The target is ferroxidase.

Target sequence: MGGVFTGTAHCCVRCVRYHDPVVVDVTPREPLSPATYEAVCEETLESLCSALEELLETAASQPGVDVELSNGVLTVKLGEAGTYVINKQSPNQQIWLSSPVSGPKRYDFVDDGWVYRRDGLQLHELLSRELSQLLGTSVDLSSCSHTGS

Starting binder sequence: MISEEEIDDIIDDLMQGAWEAQKEIEKDAKSMTEEEIYEEFRAAFREFTERVARKHGLSAEELYRVLDSADLGPNSREILAKTYMIILLAKKQ

Here is the predicted structure of the unmutated complex.
């Protein structure tokens, strides 16, 4: 198992581009089995949906506020603040984000978390930070599935 | 020869362009039909795709080969378009 991580695969090489030119020793990440990807992606989106429904419970009756997960697409409508879309991207074994604040991001599954290779930040970290700012209150997503540790 | 770093930059440029196009179209979404929104997004996607190709010294054909071999293959582009249509139609309401 260790020898496989010394090969040249796509994810780890791209992560090195964002941090520093240490690419020569980057261990490529093995692709997930399709069944494993489907499971971790679904668990991620479902736990996010549940957490955000609870978070927005008091605001859910306001026009333009809604949280919905359907067919691998989690939609978080925040009225005038905009709409987050967080979706399954099976061809790439990724989760893709469209943030009304920071734009698009592509997340790879690494070490039980979803990491954007450009900045090394995790999906749940970005969402907690942006939602805290948009809602004016501390948003904690640490109880969600697959938050990276 | 296109490095993995440049491929990643191309993908990010296109995704940024799609997001920016969505932000521009949503300003008028309430006054547009669903078909008009879709056609406007499709036209915008073609325009910024050509711009990204020029930025990276590629023909349009070369750009699509890069996309097909990386994170924006045909299936991924279809999912991306569907995602932005969800956002735009929500604003139309």
């Amino acid at each position: 198992m260790g020898g496989v991580f010394t090969g040249t695969a796509h994810c780890c090489v791209r992560c090195v581009r964002y941090h520093d030119p240490v690419v020569v020793d980057v261990t490529p990440r093995e692709p997930l089995s399709p069944a494993t990807y489907e499971a971790v992606c679904e668990e991620t989106l479902e736990s996010l949906c549940s957490a955000l429904e609870e978070l927005l419970e008091t605001a859910a009756s306001q026009p333009g506020v809604d949280v919905e997960l359907s067919n691998g697409v989690l939609t978080v409508k925040l009225g005038e603040a905009g709409t987050y879309v967080i979706n399954k991207q099976s061809p790439n074994q990724q989760i893709w984000l469209s943030s009304p604040v920071s734009g698009p991001k592509r997340y790879d599954f690494v070490d039980d978390g979803w990491v954007y290779r450009r900045d090394g930040l995790q999906l749940h970290e970005l969402l907690s930070r942006e939602l805290s700012q948009l809602l004016g209150t501390s948003v904690d997503l640490s109880s969600c599935s697959h938050t990276g540790s | 020869m296109i490095s993995e770093e440049e491929i990643d930059d191309i993908i990010d440029d296109l995704m940024q362009g799609a997001w920016e196009a969505q932000k521009e179209i949503e300003k008028d979404a309430k006054s547009m039909t669903e078909e008009e929104i879709y056609e406007e997004f499709r036209a915008a996607f073609r325009e910024f795709t050509e711009r990204v190709a020029r930025k990276h010294g590629l023909s349009a054909e070369e750009l699509y080969r890069v996309l097909d071999s990386a994170d924006l293959g045909p299936n991924s582009r279809e999912i991306l378009a569907k995602t932005y249509m969800i956002i735009l139609l929500a604003k139309k309401q």

Every structure and binding outcome here comes from computational prediction, with nothing measured.

## Mutant 1

Would M to P at position 15 tighten or loosen the grip on the target?

Prediction: Neither, likely, so the starting sequence remains the parent.

In the binder's first helix, M15 rests against the target's W96, P104 and R106. Proline keeps only P104 and usually strains a helix, so the contacts don't explain this tolerance.

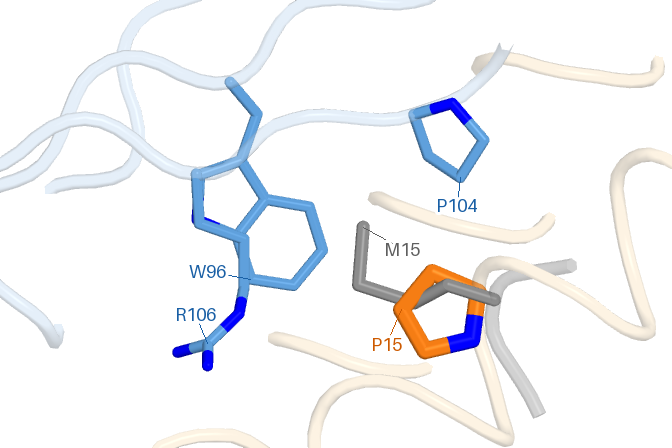
M to P at position 15, with the old side chain gray, the new one orange, and target W96, P104 and R106 blue. These views use one predicted model apiece and draw its polar contacts as dashes; only those that persist from model to model count as bonds in the text.

## Mutant 2

Does S to T at position 76 weaken or strengthen binding?

Prediction: Strengthens. This mutant becomes the parent sequence.

S76, in the fourth helix, only grazes the target's Q89 and P91. Threonine, a methyl group larger, sits against target W96. Binder I79 also gains contact with W96, while binder N75 hydrogen-bonds to target Q89 and meets P91. The extra bulk may seat this whole stretch more snugly.

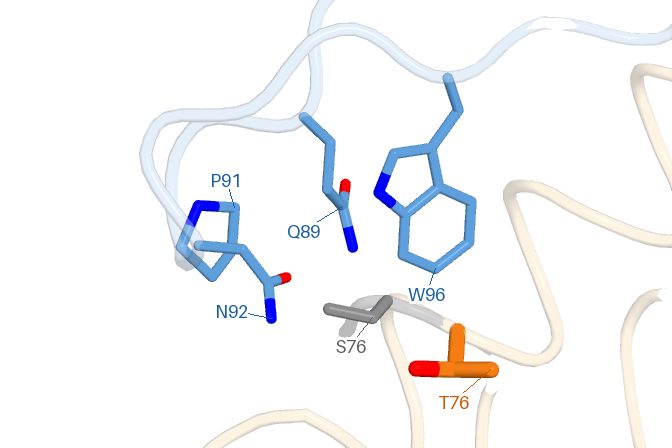
S to T at position 76, with target Q89, P91, N92 and W96.

## Mutant 3

Is the mutant with I to V at position 87 worth pursuing?

Prediction: Not for binding; it's unchanged, and the parent stays.

Farther along the fourth helix, I87 lies against the target's T83 and V85. The shorter valine keeps only T83, suggesting that reaching V85 from here is dispensable.

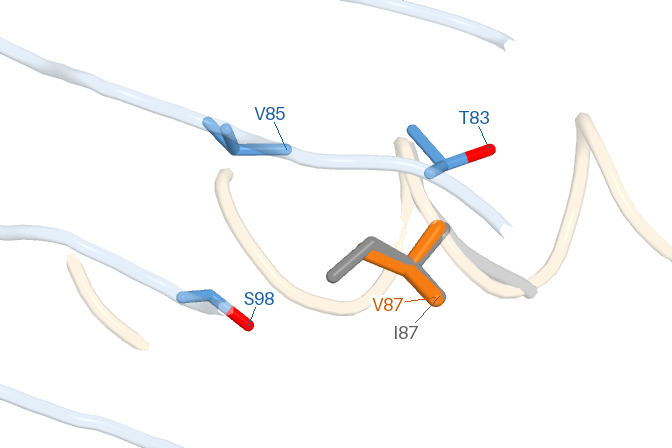
I to V at position 87, with target T83, V85 and S98.

## Mutant 4

Is D to Y at position 9 likely to make the binder stickier?

Prediction: No, likely unchanged. The mutation is set aside.

D9, in the first helix, forms a salt bridge with target R118. Tyrosine hydrogen-bonds to that arginine and leans against it, while binder L72 picks up target N92. These contacts may offset the lost charge pair.

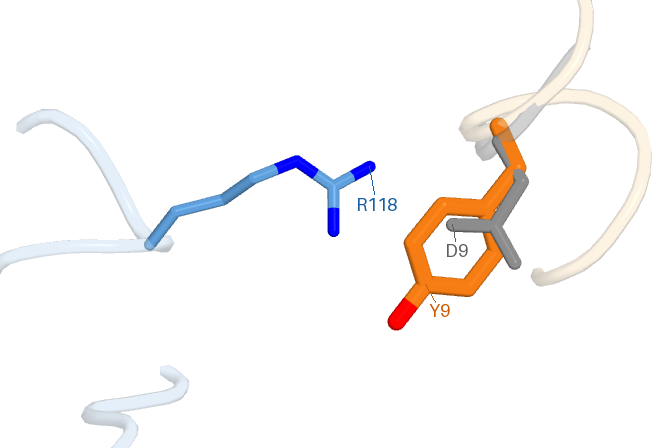
D to Y at position 9, with target R118.

## Mutant 5

Would I to W at position 79 tighten or loosen the grip?

Prediction: Tighten it. This mutant is the new parent sequence.

From the fourth helix, I79 touches target W96. Tryptophan keeps that contact, extends to S98 and hydrogen-bonds to N87. Its broad ring and NH donor plausibly suit strands that mix aromatic and polar side chains. Binder W19 also gains target S102, and binder L72 gains target N92.

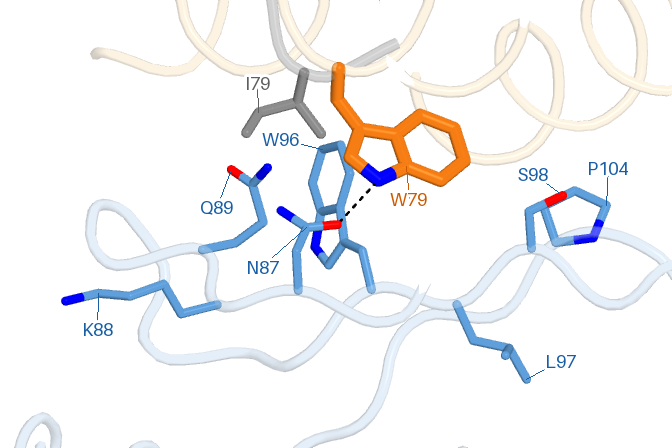
I to W at position 79, with target residues including N87, W96 and S98.

## Mutant 6

Does K to R at position 82 weaken or strengthen binding?

Prediction: Neither; it's steady, and the parent is kept.

K82, in the fourth helix, has no lasting partner on the target. Arginine preserves the charge and merely brushes target V73. Binder T76 loses target W96, apparently at little cost.

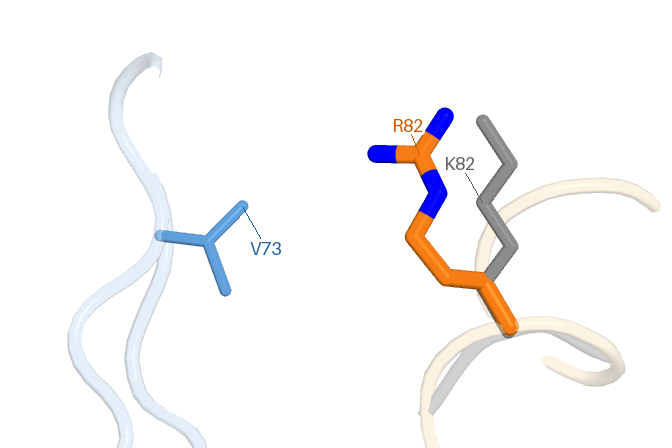
K to R at position 82, with target V73.

## Mutant 7

With T76 and W79 now in the binder, is I to V at position 87 worth pursuing?

Prediction: Not for binding; it's about the same, so I87 stays.

Valine again keeps target T83 and gives up V85, this time with a shift in the binder's pose. Either branched hydrophobic side chain seems adequate.

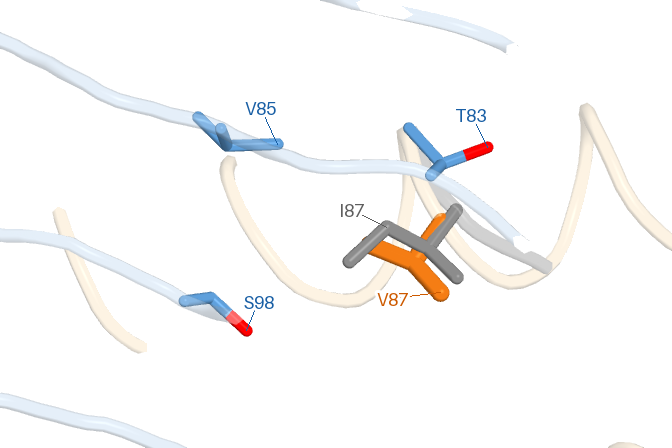
I to V at position 87, with target T83, V85 and S98.

## Mutant 8

Is T to F at position 83 likely to make the binder stickier?

Prediction: No, likely far less sticky. The parent stands.

The binder's T83, in the fourth helix, nestles against target V85. Phenylalanine meets S98 instead, and the binder shifts. Binder D12 and D13 gain contacts with target R118, but binder N75 loses P91, T76 loses W96, and W79 loses its hydrogen bond to N87. The ring is probably too bulky for this spot.

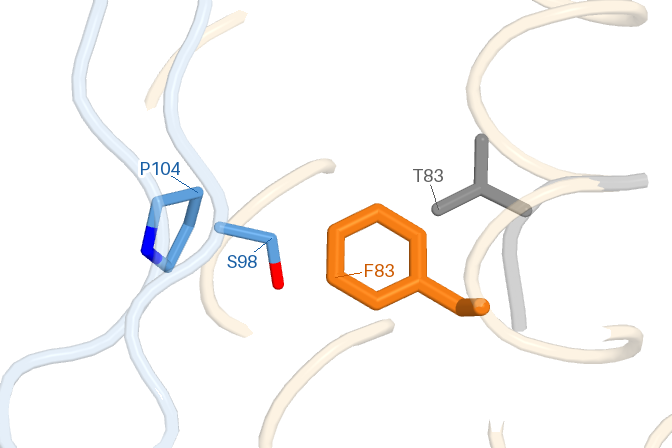
T to F at position 83, with target S98 and P104 and the old binder laid onto the new pose.

## Mutant 9

Would E to D at position 5 tighten or loosen the grip?

Prediction: Neither, likely. The parent keeps E5.

Early in the first helix, E5 skims target R117. Aspartate forms a salt bridge with it, but such pairs may add little where water competes for the charges.

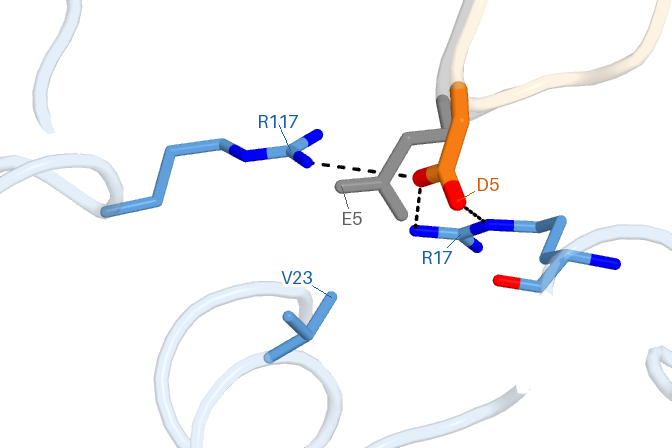
E to D at position 5, with target R17, V23 and R117.

## Mutant 10

Does E to Y at position 4 weaken or strengthen binding?

Prediction: Neither; it holds steady, and the mutation is dropped.

E4, also early in the first helix, makes no consistent target contact. Tyrosine lies against target R29 and hydrogen-bonds to it, while the pose shifts. The contacts don't reveal why this brings no benefit.

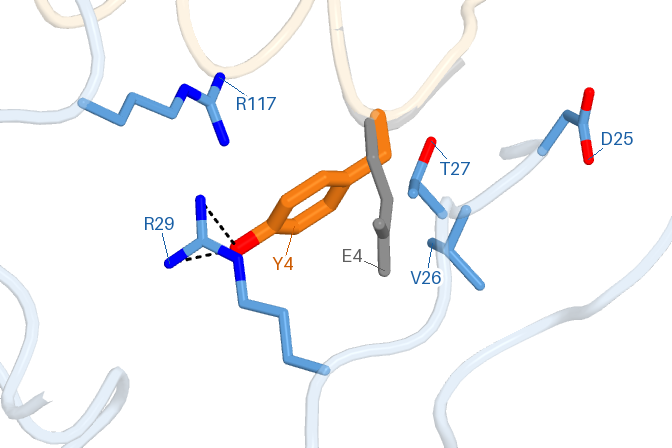
E to Y at position 4, with nearby target residues including R29 and the old binder laid onto the new pose.

## Mutant 11

Is the mutant with W to N at position 19 worth pursuing?

Prediction: No, it binds worse, so W19 remains.

From the first helix, W19 covers the target's S102, G103 and P104 and hydrogen-bonds to the backbone of S99. Asparagine retains only P104. Binder K23 gains a hydrogen bond to the backbone of target P100, but that seemingly cannot replace a large ring lying along the loop.

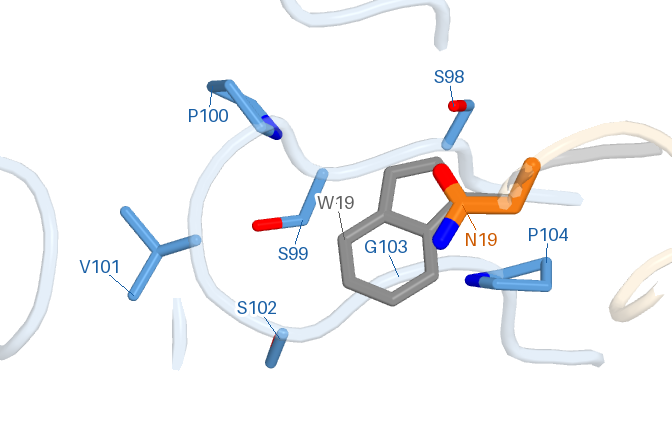
W to N at position 19, with target S98 through P104.

## Mutant 12

Is K to W at position 23 likely to make the binder stickier?

Prediction: No, likely less sticky. The parent is retained.

K23, one helical turn beyond W19, lightly touches target P100. Tryptophan finds no stable partner, and binder W19 loses target S102. The added ring may disturb its neighbor's fit against the loop.

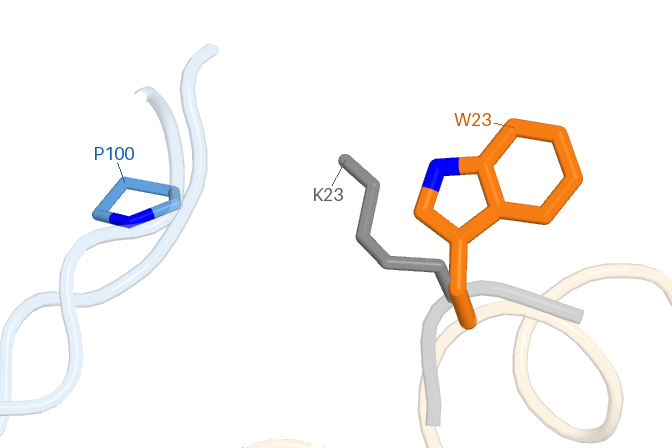
K to W at position 23, with target P100.

## Mutant 13

Would M to E at position 15 tighten or loosen the grip?

Prediction: Loosen it, so M15 stays.

Glutamate keeps methionine's contacts with target P104 and R106 and adds a salt bridge to R106, but loses W96. Binder W79 now touches target N87 without hydrogen-bonding to it. Proline also gave up W96 and was tolerated, so the likelier trouble is the lost hydrogen bond or a charge in largely nonpolar surroundings.

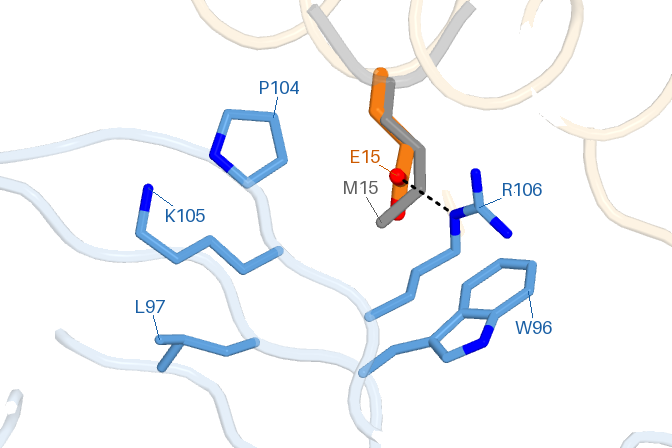
M to E at position 15, with target residues including W96, P104 and R106.

## Mutant 14

Does I to R at position 86 weaken or strengthen binding?

Prediction: Weakens. The parent keeps I86.

In the fourth helix, I86 is in faint contact with target T75 and V85. Arginine presses against T75, and the pose shifts. Binder W79 gains target L97, but binder L72 loses N92 and T76 loses W96. A long, charged side chain may fit poorly against these uncharged strand residues.

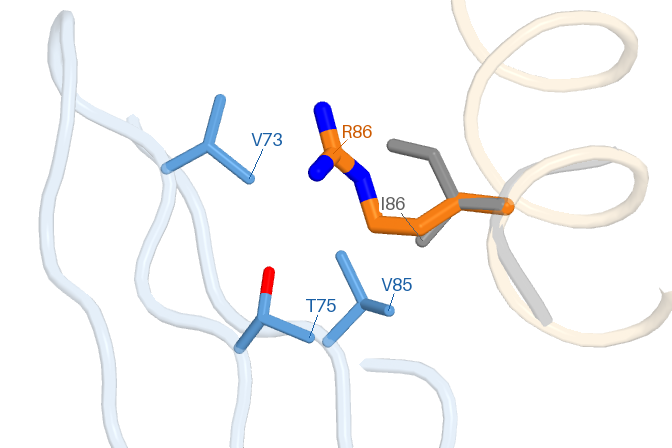
I to R at position 86, with target V73, T75 and V85 and the old binder laid onto the new pose.

## Mutant 15

Is the mutant with E to Q at position 5 worth pursuing?

Prediction: Not for binding; it's unchanged, as is the parent.

Glutamine trades glutamate's glancing contact with target R117 for an equally light one with R118. Together with the aspartate result, this suggests that charge matters little here.

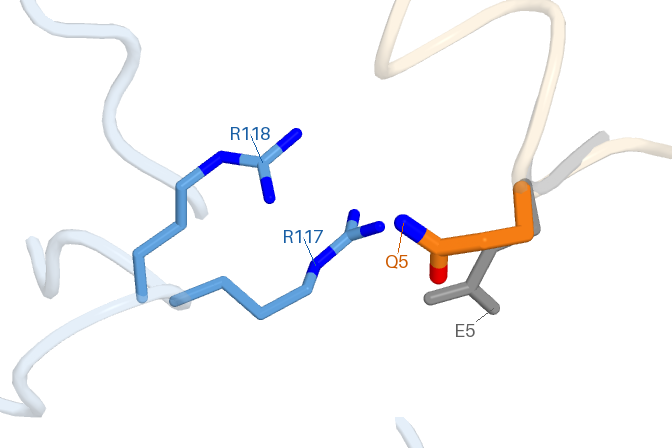
E to Q at position 5, with target R117 and R118.

## The resulting design

The best design carries S to T at position 76 and I to W at position 79, and is predicted to bind far better than the start.

Final sequence: MISEEEIDDIIDDLMQGAWEAQKEIEKDAKSMTEEEIYEEFRAAFREFTERVARKHGLSAEELYRVLDSADLGPNTREWLAKTYMIILLAKKQ

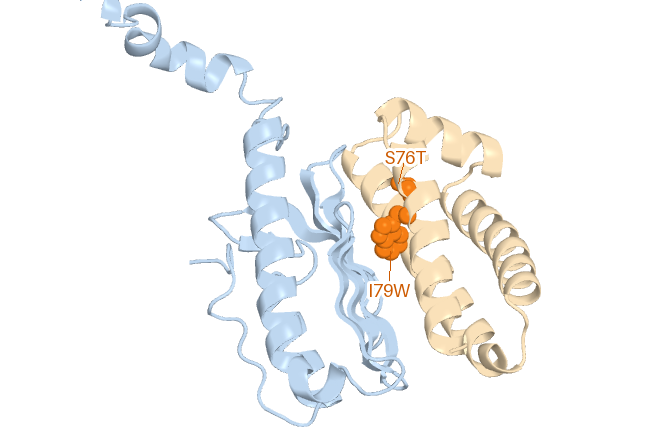
The final complex, with the target pale blue, the binder pale orange and the mutated side chains as orange spheres.

## What this target wants

The predictions favor close packing around the target's W96 and along its S99 to P104 stretch. On the binder, that means tryptophans at 19 and 79 to supply both surface and hydrogen bonds, threonine at 76 beside N75's bond to target Q89, a compact residue at 83, and uncharged side chains at 15 and 86.

Binder D8 and D12 pair with the target's R106, R117 and R118 patch in the model, though neither was varied. Positions 4, 5, 9, 82 and 87 tolerate the substitutions tried without predicted gain.

The predictions argue against shrinking binder W19, placing bulky rings at 23 or 83, or introducing glutamate at 15 or arginine at 86. A new salt bridge or hydrogen bond does not by itself promise a better design.